Side-chain substitutions in a minibinder designed against a bacterial ribonuclease P protein

The target was the protein component of bacterial ribonuclease P, the enzyme that trims the 5′ leader from precursor tRNA. The binder was a helical minibinder of 75 residues. Every structure described here was predicted, and every verdict on binding was computed from those structures, not measured.

Target sequence: MKGFRLEKRRILGGRNEFNEIFNHGRRVSSKHFLLLTQKAEESKFAFTVSRKIGGAVRRNFAKRRLREILRLNQERLPEKIHIILQAKPGFERTNFELLSEEFVVLLKKIKPIN

Starting binder sequence: QPPFNFYDALIAAIKNGEIDEFVAAAEKNGFSLEEIIENADIVISYLEDVDPELYKKGDKAFKRLEEIEKERKAQ

Folding the sequences together gives this model.
Amino acid sequence: MKGFRLEKRRILGGRNEFNEIFNHGRRVSSKHFLLLTQKAEESKFAFTVSRKIGGAVRRNFAKRRLREILRLNQERLPEKIHIILQAKPGFERTNFELLSEEFVVLLKKIKPIN
Amino acid sequence: QPPFNFYDALIAAIKNGEIDEFVAAAEKNGFSLEEIIENADIVISYLEDVDPELYKKGDKAFKRLEEIEKERKAQ
């Protein structure tokens, strides 16, 4: 299986795409994640880090971890979905394996989607 | 006049610096201050990747939102 790298075309980069999921998407959260989802024509993702996680180094580290966690769990995601995934305060200081387990539990809140 | 759009209103406020006016408008349209800060956090954090120049102004806007929150808690 090809490793999932987020190509530029899979990034939620349009104002209308972001605004749509922001206003109408399904929102679920856990201690360290906020997840917004919306059924779409193709899969697109945005990764954000809460403004409360300060410092460019910590914010970049958190963003890389967010991308990796989504990448490792992409087969658990519905197909044809827009996702905004935000790291909440404390994410940057939490063990990766614990975050991964938390994310899997969070994904169960959006499945089944009918 | 068009209906209130949180995203568009916030972006305009980031550009023009009228953060207090934005908060008043959002509250008039049913947002609590807590909701304003939570939603602004999502939008401004998104700008970091898609519009870094506007993100710099958004950072200042977020600091003003936090100042407003502190001012109201001190009352």

The site on the target comprised helical residues (R15, F18, N19, F22, N23, R59 and K63), strand residues (R27, L34, L36, A46 to V49, I84 and Q86) and the loop from S50 to K52. The starting binder faced it with helices 1, 3 and 4. Each step made a single substitution in the template, meaning the best design so far, and was judged against it.

Step 1. Per the model, Y46L in binder helix 3 probably enhanced recognition of the target. The tyrosine had packed against target L12, F18 and A46 and hydrogen-bonded to the L12 backbone, whereas leucine rested on F18 and T48. Elsewhere, binder F4 and F6 gained backbone hydrogen bonds to target N23, although binder D49 lost its salt bridge to target R67. A smaller aliphatic side chain may have let the binder settle more favorably. The variant became the template.

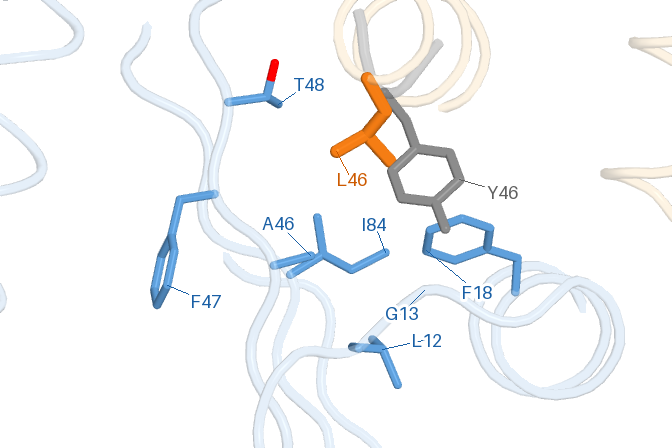
Y46L, with the old side chain in gray, the new one in orange and target residues, including L12, F18, A46 and T48, in blue. In every panel, a dashed line is a polar contact in that particular model; some don't hold up in repeat predictions, and the text doesn't count them.

Step 2. Predicted binding deteriorated after E38D in helix 3. The glutamate had formed a salt bridge with target R27, but aspartate made no persistent contact with the target. Since the charge was unchanged, the shorter reach was the likely cause. The template was retained.

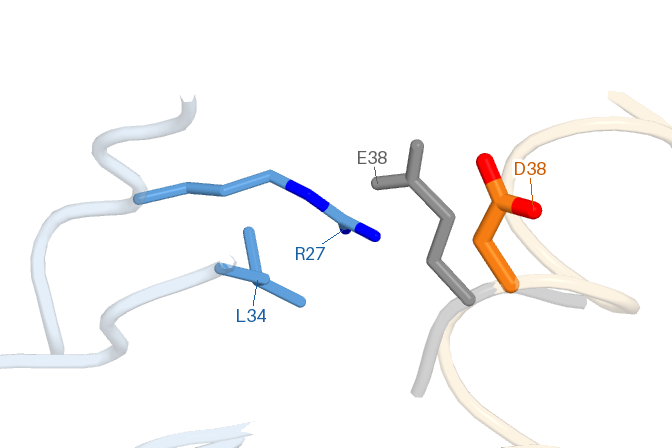
E38D beside target R27 and L34.

Step 3. For the E35R variant, also in helix 3, the computed strength of binding grew. Both residues packed against target R27, and the arginine brought a like charge close to it, which would ordinarily be unfavorable. Binder D41 gained a hydrogen bond to target Q86, but the local contacts did not explain the improvement. E35R was carried forward alongside Y46L.

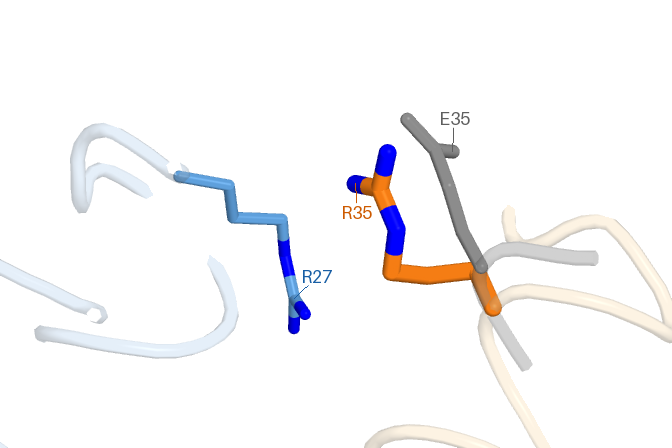
E35R beside target R27.

Step 4. According to the model, F6M in helix 1 probably impaired recognition. The phenylalanine had packed against target F22 and made a backbone hydrogen bond to N19, while methionine only grazed N23. Binder D41 and I42 also lost contact with target Q86. A flexible chain was apparently a poor replacement for ring-to-ring packing, and F6 was kept.

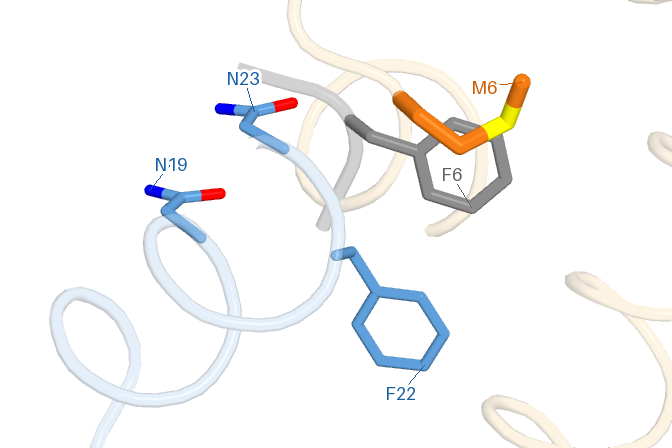
F6M near target N19, F22 and N23.

Step 5. Modelled binding remained comparable after I44V in helix 3. Valine packed against target R51 just as isoleucine had, suggesting that the extra carbon contributed little. The template did not change.

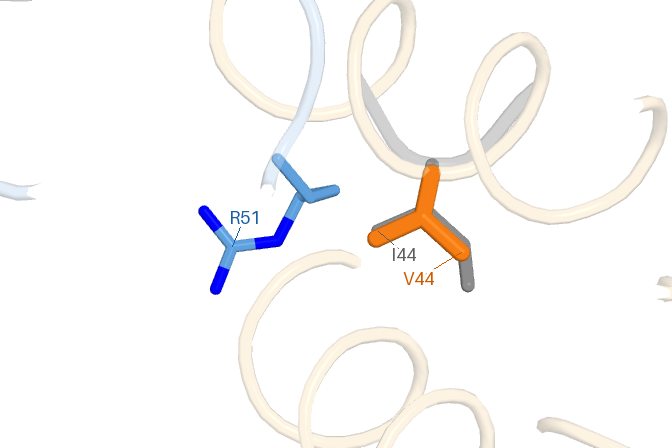
I44V beside target R51.

Step 6. With D8N in helix 1, the predicted strength of binding shrank. The aspartate had made a salt bridge with target R15 and a hydrogen bond to N19; asparagine merely brushed R15. Neighboring Y7 also lost its backbone hydrogen bond to target N19. Because the two side chains are almost the same size, the result pointed to the negative charge, and D8 stayed.

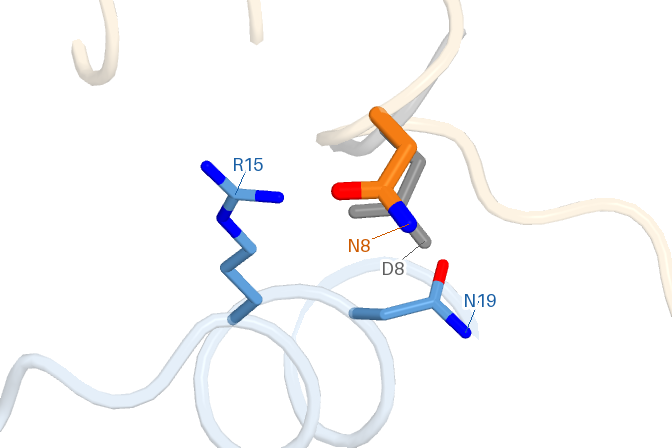
D8N near target R15 and N19.

Step 7. The model indicated that F4A, in the loop preceding helix 1, probably weakened recognition. The backbone hydrogen bond from this position to target N23 disappeared, leaving only marginal contact, and binder F6 no longer packed against target F22. The large side chain may have held this segment in place, even though its own contact was through the backbone. The substitution was discarded.

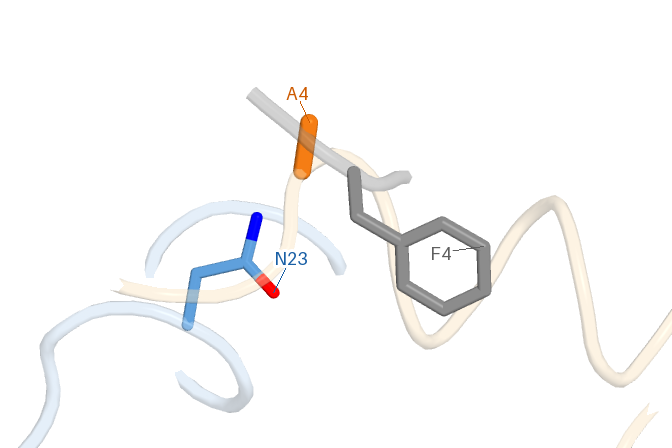
F4A beside target N23.

Step 8. Computed binding deteriorated after I42Q in helix 3. Isoleucine had nestled among target F22, L36, I84 and Q86, whereas glutamine packed against F22 and L34. The hydrogen bond from binder D41 to target Q86 was lost as well. A polar amide probably suited this largely hydrophobic patch less well than a branched hydrocarbon, and the template kept I42.

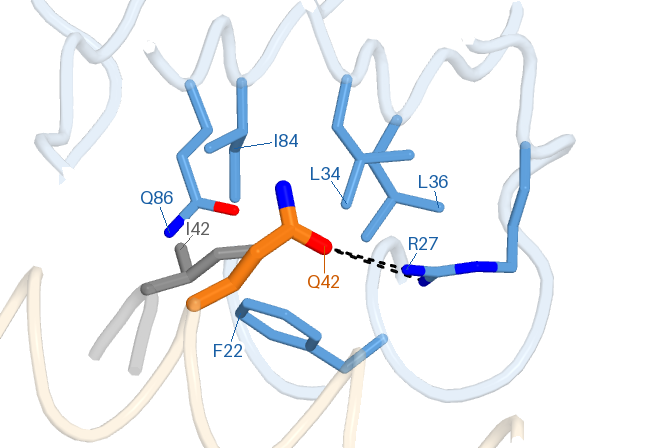
I42Q among target F22, L34, L36, I84 and Q86.

Step 9. For the F4Y variant, the predicted strength of binding persisted. Tyrosine preserved the loop's backbone hydrogen bond to target N23. Together with step 7, this suggested that a bulky ring was useful here and that an added hydroxyl mattered little. The template was unchanged.

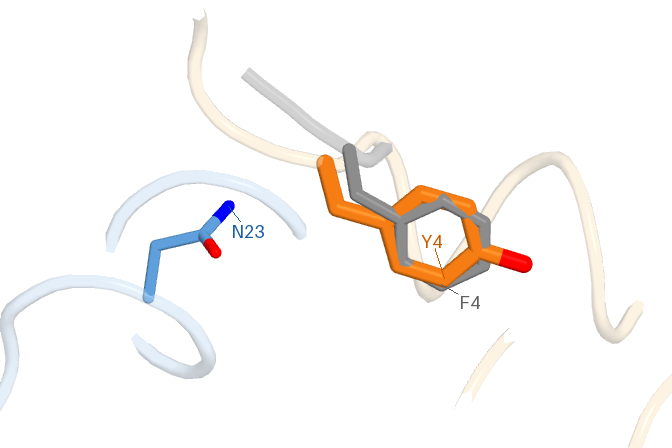
F4Y beside target N23.

Step 10. In the model, D41N in helix 3 probably impaired recognition. Asparagine kept the contacts with target S50 and the hydrogen bond to the R51 backbone, but lost the aspartate's hydrogen bond to Q86 and its packing against R51. Binder F4 and Y7 also lost backbone hydrogen bonds to the target. A carboxylate was plausibly the better acceptor beside this positively charged loop, and D41 was retained.

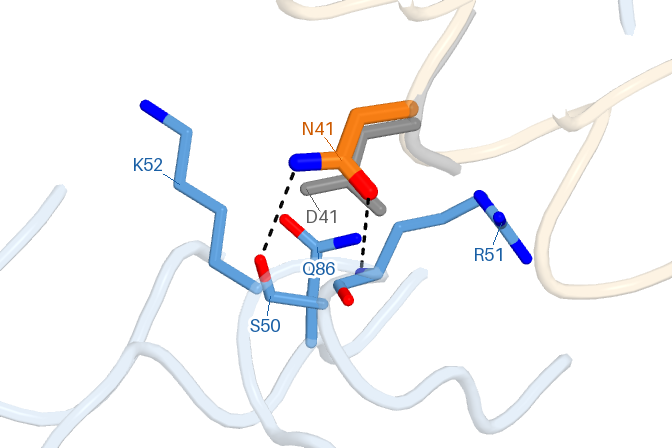
D41N near target S50, R51, K52 and Q86.

Step 11. Predicted binding declined after L46F. Leucine had packed against target F18, A46 and T48, while phenylalanine kept F18 and otherwise turned to G13. Hydrogen bonds from binder F4, Y7 and D8 to target N23 and N19 were lost. As with the original tyrosine, an aromatic ring seemed to fit less well and may have disturbed the seating of helix 1. Leucine stayed.

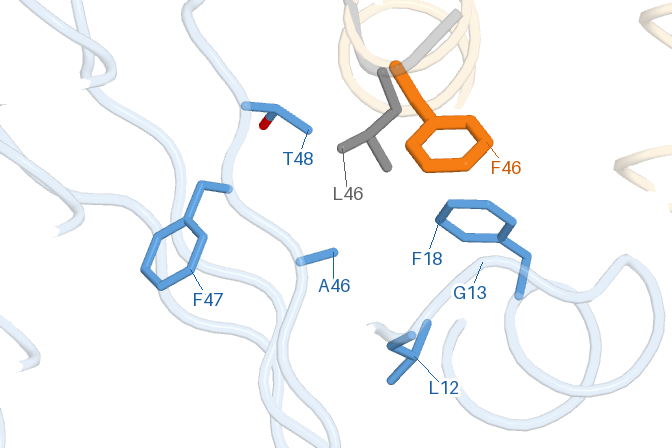
L46F near target G13, F18, A46 and T48.

Step 12. With N5L, in the loop before helix 1, the modelled strength of binding grew. Leucine packed against target N19, as asparagine had, while binder Y55 lost its contacts with target R51. These changes offered no clear explanation, although a less polar side chain may have been easier to bury against the target helix. N5L joined Y46L and E35R in the template.

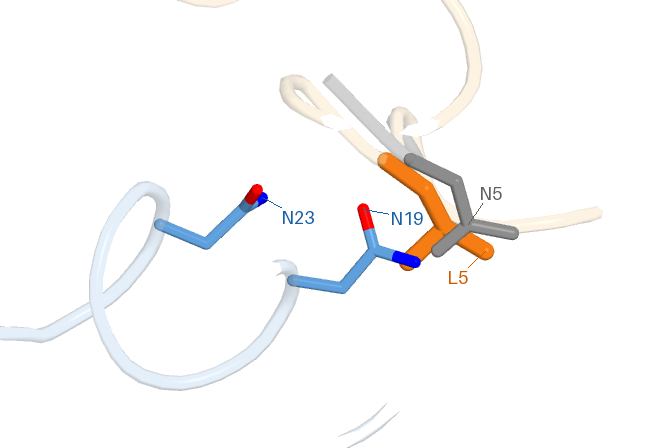
N5L near target N19 and N23.

Step 13. Per the model, E38M probably left recognition intact. Methionine replaced the salt bridge to target R27 with packing against it and kept the contact with L34. Binder R35 moved from the R27 charge to a hydrogen bond with the target N23 backbone, and binder N39 lost its hydrogen bond to R27. Read with step 2, this implied that length mattered more than charge at this position. The template kept its glutamate.

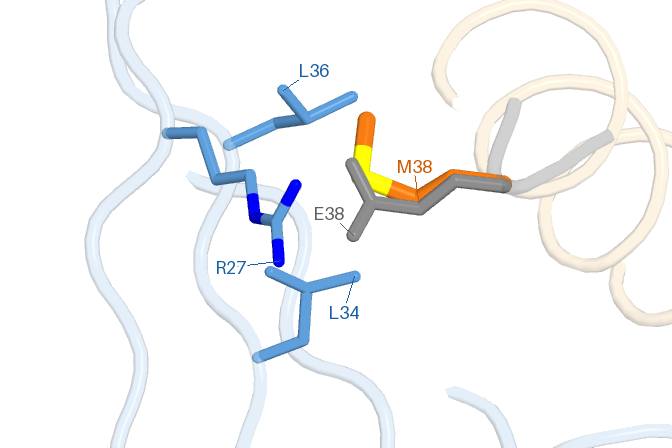
E38M near target R27, L34 and L36.

Step 14. Computed binding remained comparable after F62Y in helix 4. Phenylalanine had packed against target R51 and K52, and tyrosine retained only R51. Binder D41 also lost its hydrogen bond to target Q86, so that bond alone seemed unlikely to account for steps 3 and 10. The substitution was not adopted.

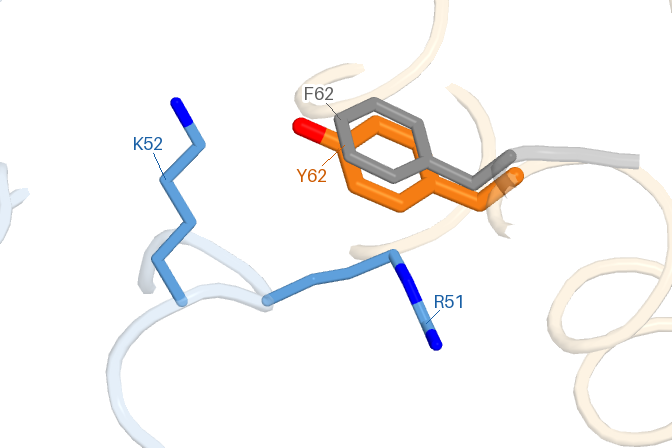
F62Y near target R51 and K52.

Step 15. For the Y55Q variant, in helix 4, the expected strength of binding held steady. By this stage the tyrosine only skimmed target R59, and glutamine made similarly faint contact with R51. Binder E48 gained a salt bridge to target R51 without evident benefit. Position 55 appeared peripheral, and the template stood.

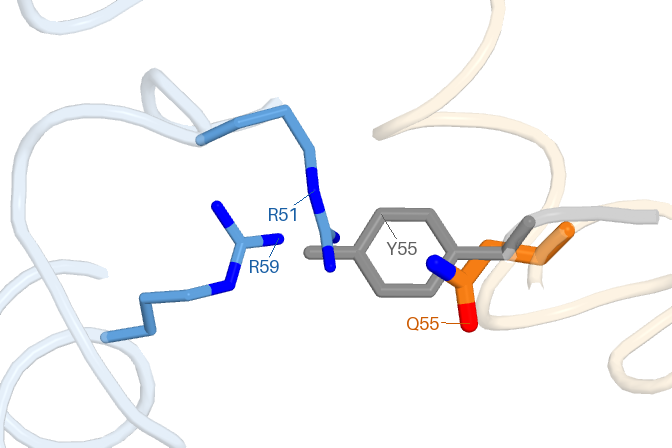
Y55Q near target R51 and R59.

Step 16. The model suggested that D59E in helix 4 probably preserved recognition. Glutamate kept the salt bridge to target R51 and added packing against it, and binder Y55 regained contact with the same residue. The flexible arginine could presumably meet an acid of either length. The template retained aspartate.

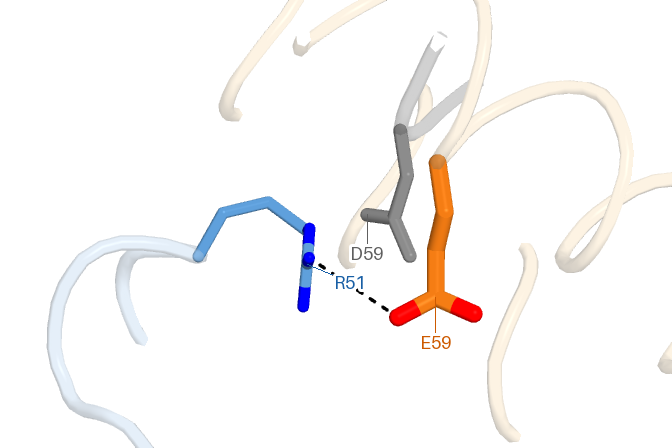
D59E beside target R51.

Step 17. Predicted binding deteriorated after L46Q. Glutamine still packed against target F18 but lost T48, and binder Y7 ceased to pack against target N19 and F22. Leucine had thus outperformed both aromatic residues and a polar one, suggesting a need for moderate size as well as hydrophobicity. It remained in the template.

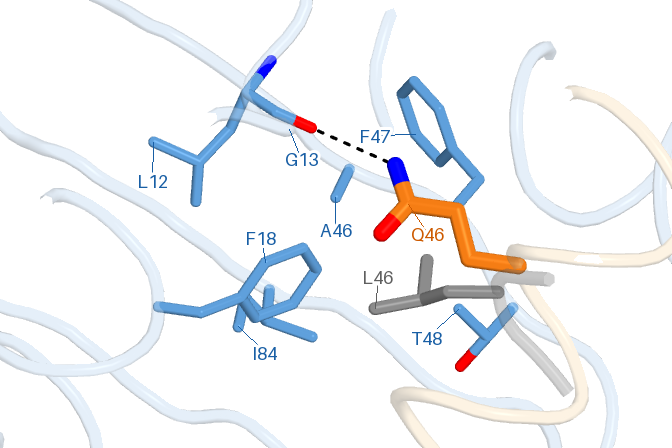
L46Q near target F18, A46 and T48.

Step 18. With E66M in helix 4, the modelled strength of binding persisted. Neither side chain did more than graze target K52, so there was probably little to lose in removing the charge. Binder Y55 gained a hydrogen bond to target R51, but the variant was not carried forward.

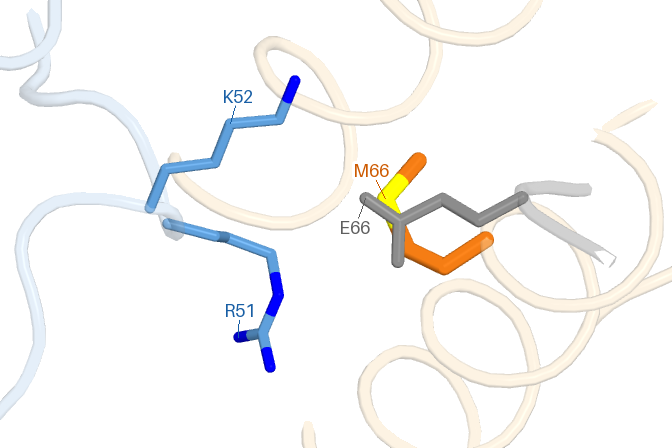
E66M near target R51 and K52.

Step 19. According to the model, L5Y probably left recognition intact. Tyrosine packed against target N19 as leucine had, although binder Y7 lost its backbone hydrogen bond to that residue. The position seemed to accept either an aliphatic or an aromatic surface in place of the original asparagine. The template was unchanged.

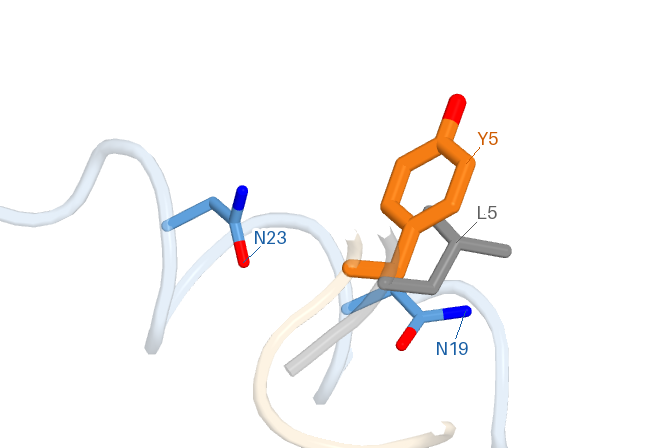
L5Y near target N19 and N23.

The best design overall was the template established at step 12, carrying N5L, E35R and Y46L. Its predicted binding was far better than that of the starting binder, and its interface was modelled with confidence.

Final binder sequence: QPPFLFYDALIAAIKNGEIDEFVAAAEKNGFSLERIIENADIVISLLEDVDPELYKKGDKAFKRLEEIEKERKAQ

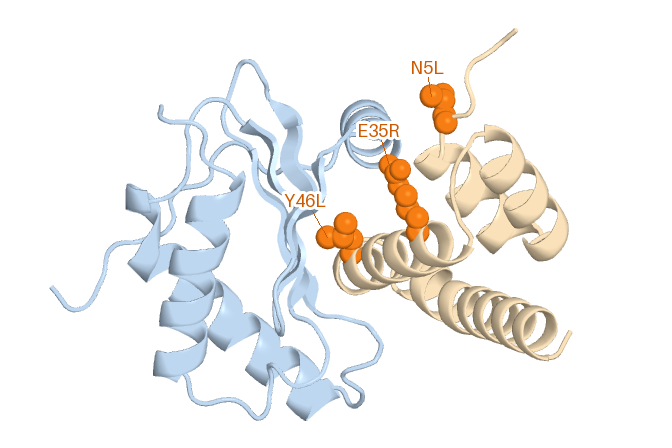
The final complex, with the target in pale blue, the binder in pale orange and the side chains that differ from the start as orange spheres.

Overall, the predictions favored a hydrophobic center flanked by acidic side chains. The center needed phenylalanine at binder position 6 against target F22, isoleucine at 42 against F22 and the neighboring strands, and leucine at 46 against F18 and T48. On the flanks, the predictions favored aspartate at 8 for target R15 and N19, and aspartate at 41 for the S50–R51 loop. Binder Y7, N39, V43, S45, E48 and D49 also lay in the interface but were never varied.

At the edges, the model preferred an aromatic residue at binder position 4, leucine or tyrosine at 5, and a side chain at 38 long enough to reach target R27. Arginine at 35 was favored for reasons that remained unclear. Positions 44, 55, 59, 62 and 66 each tolerated the substitution tried. The changes to avoid, by these predictions, were neutralizing D8 or D41, shortening the side chain at 4 or 38, exchanging the ring at 6 for methionine, placing glutamine at 42 or 46, and putting an aromatic ring at 46.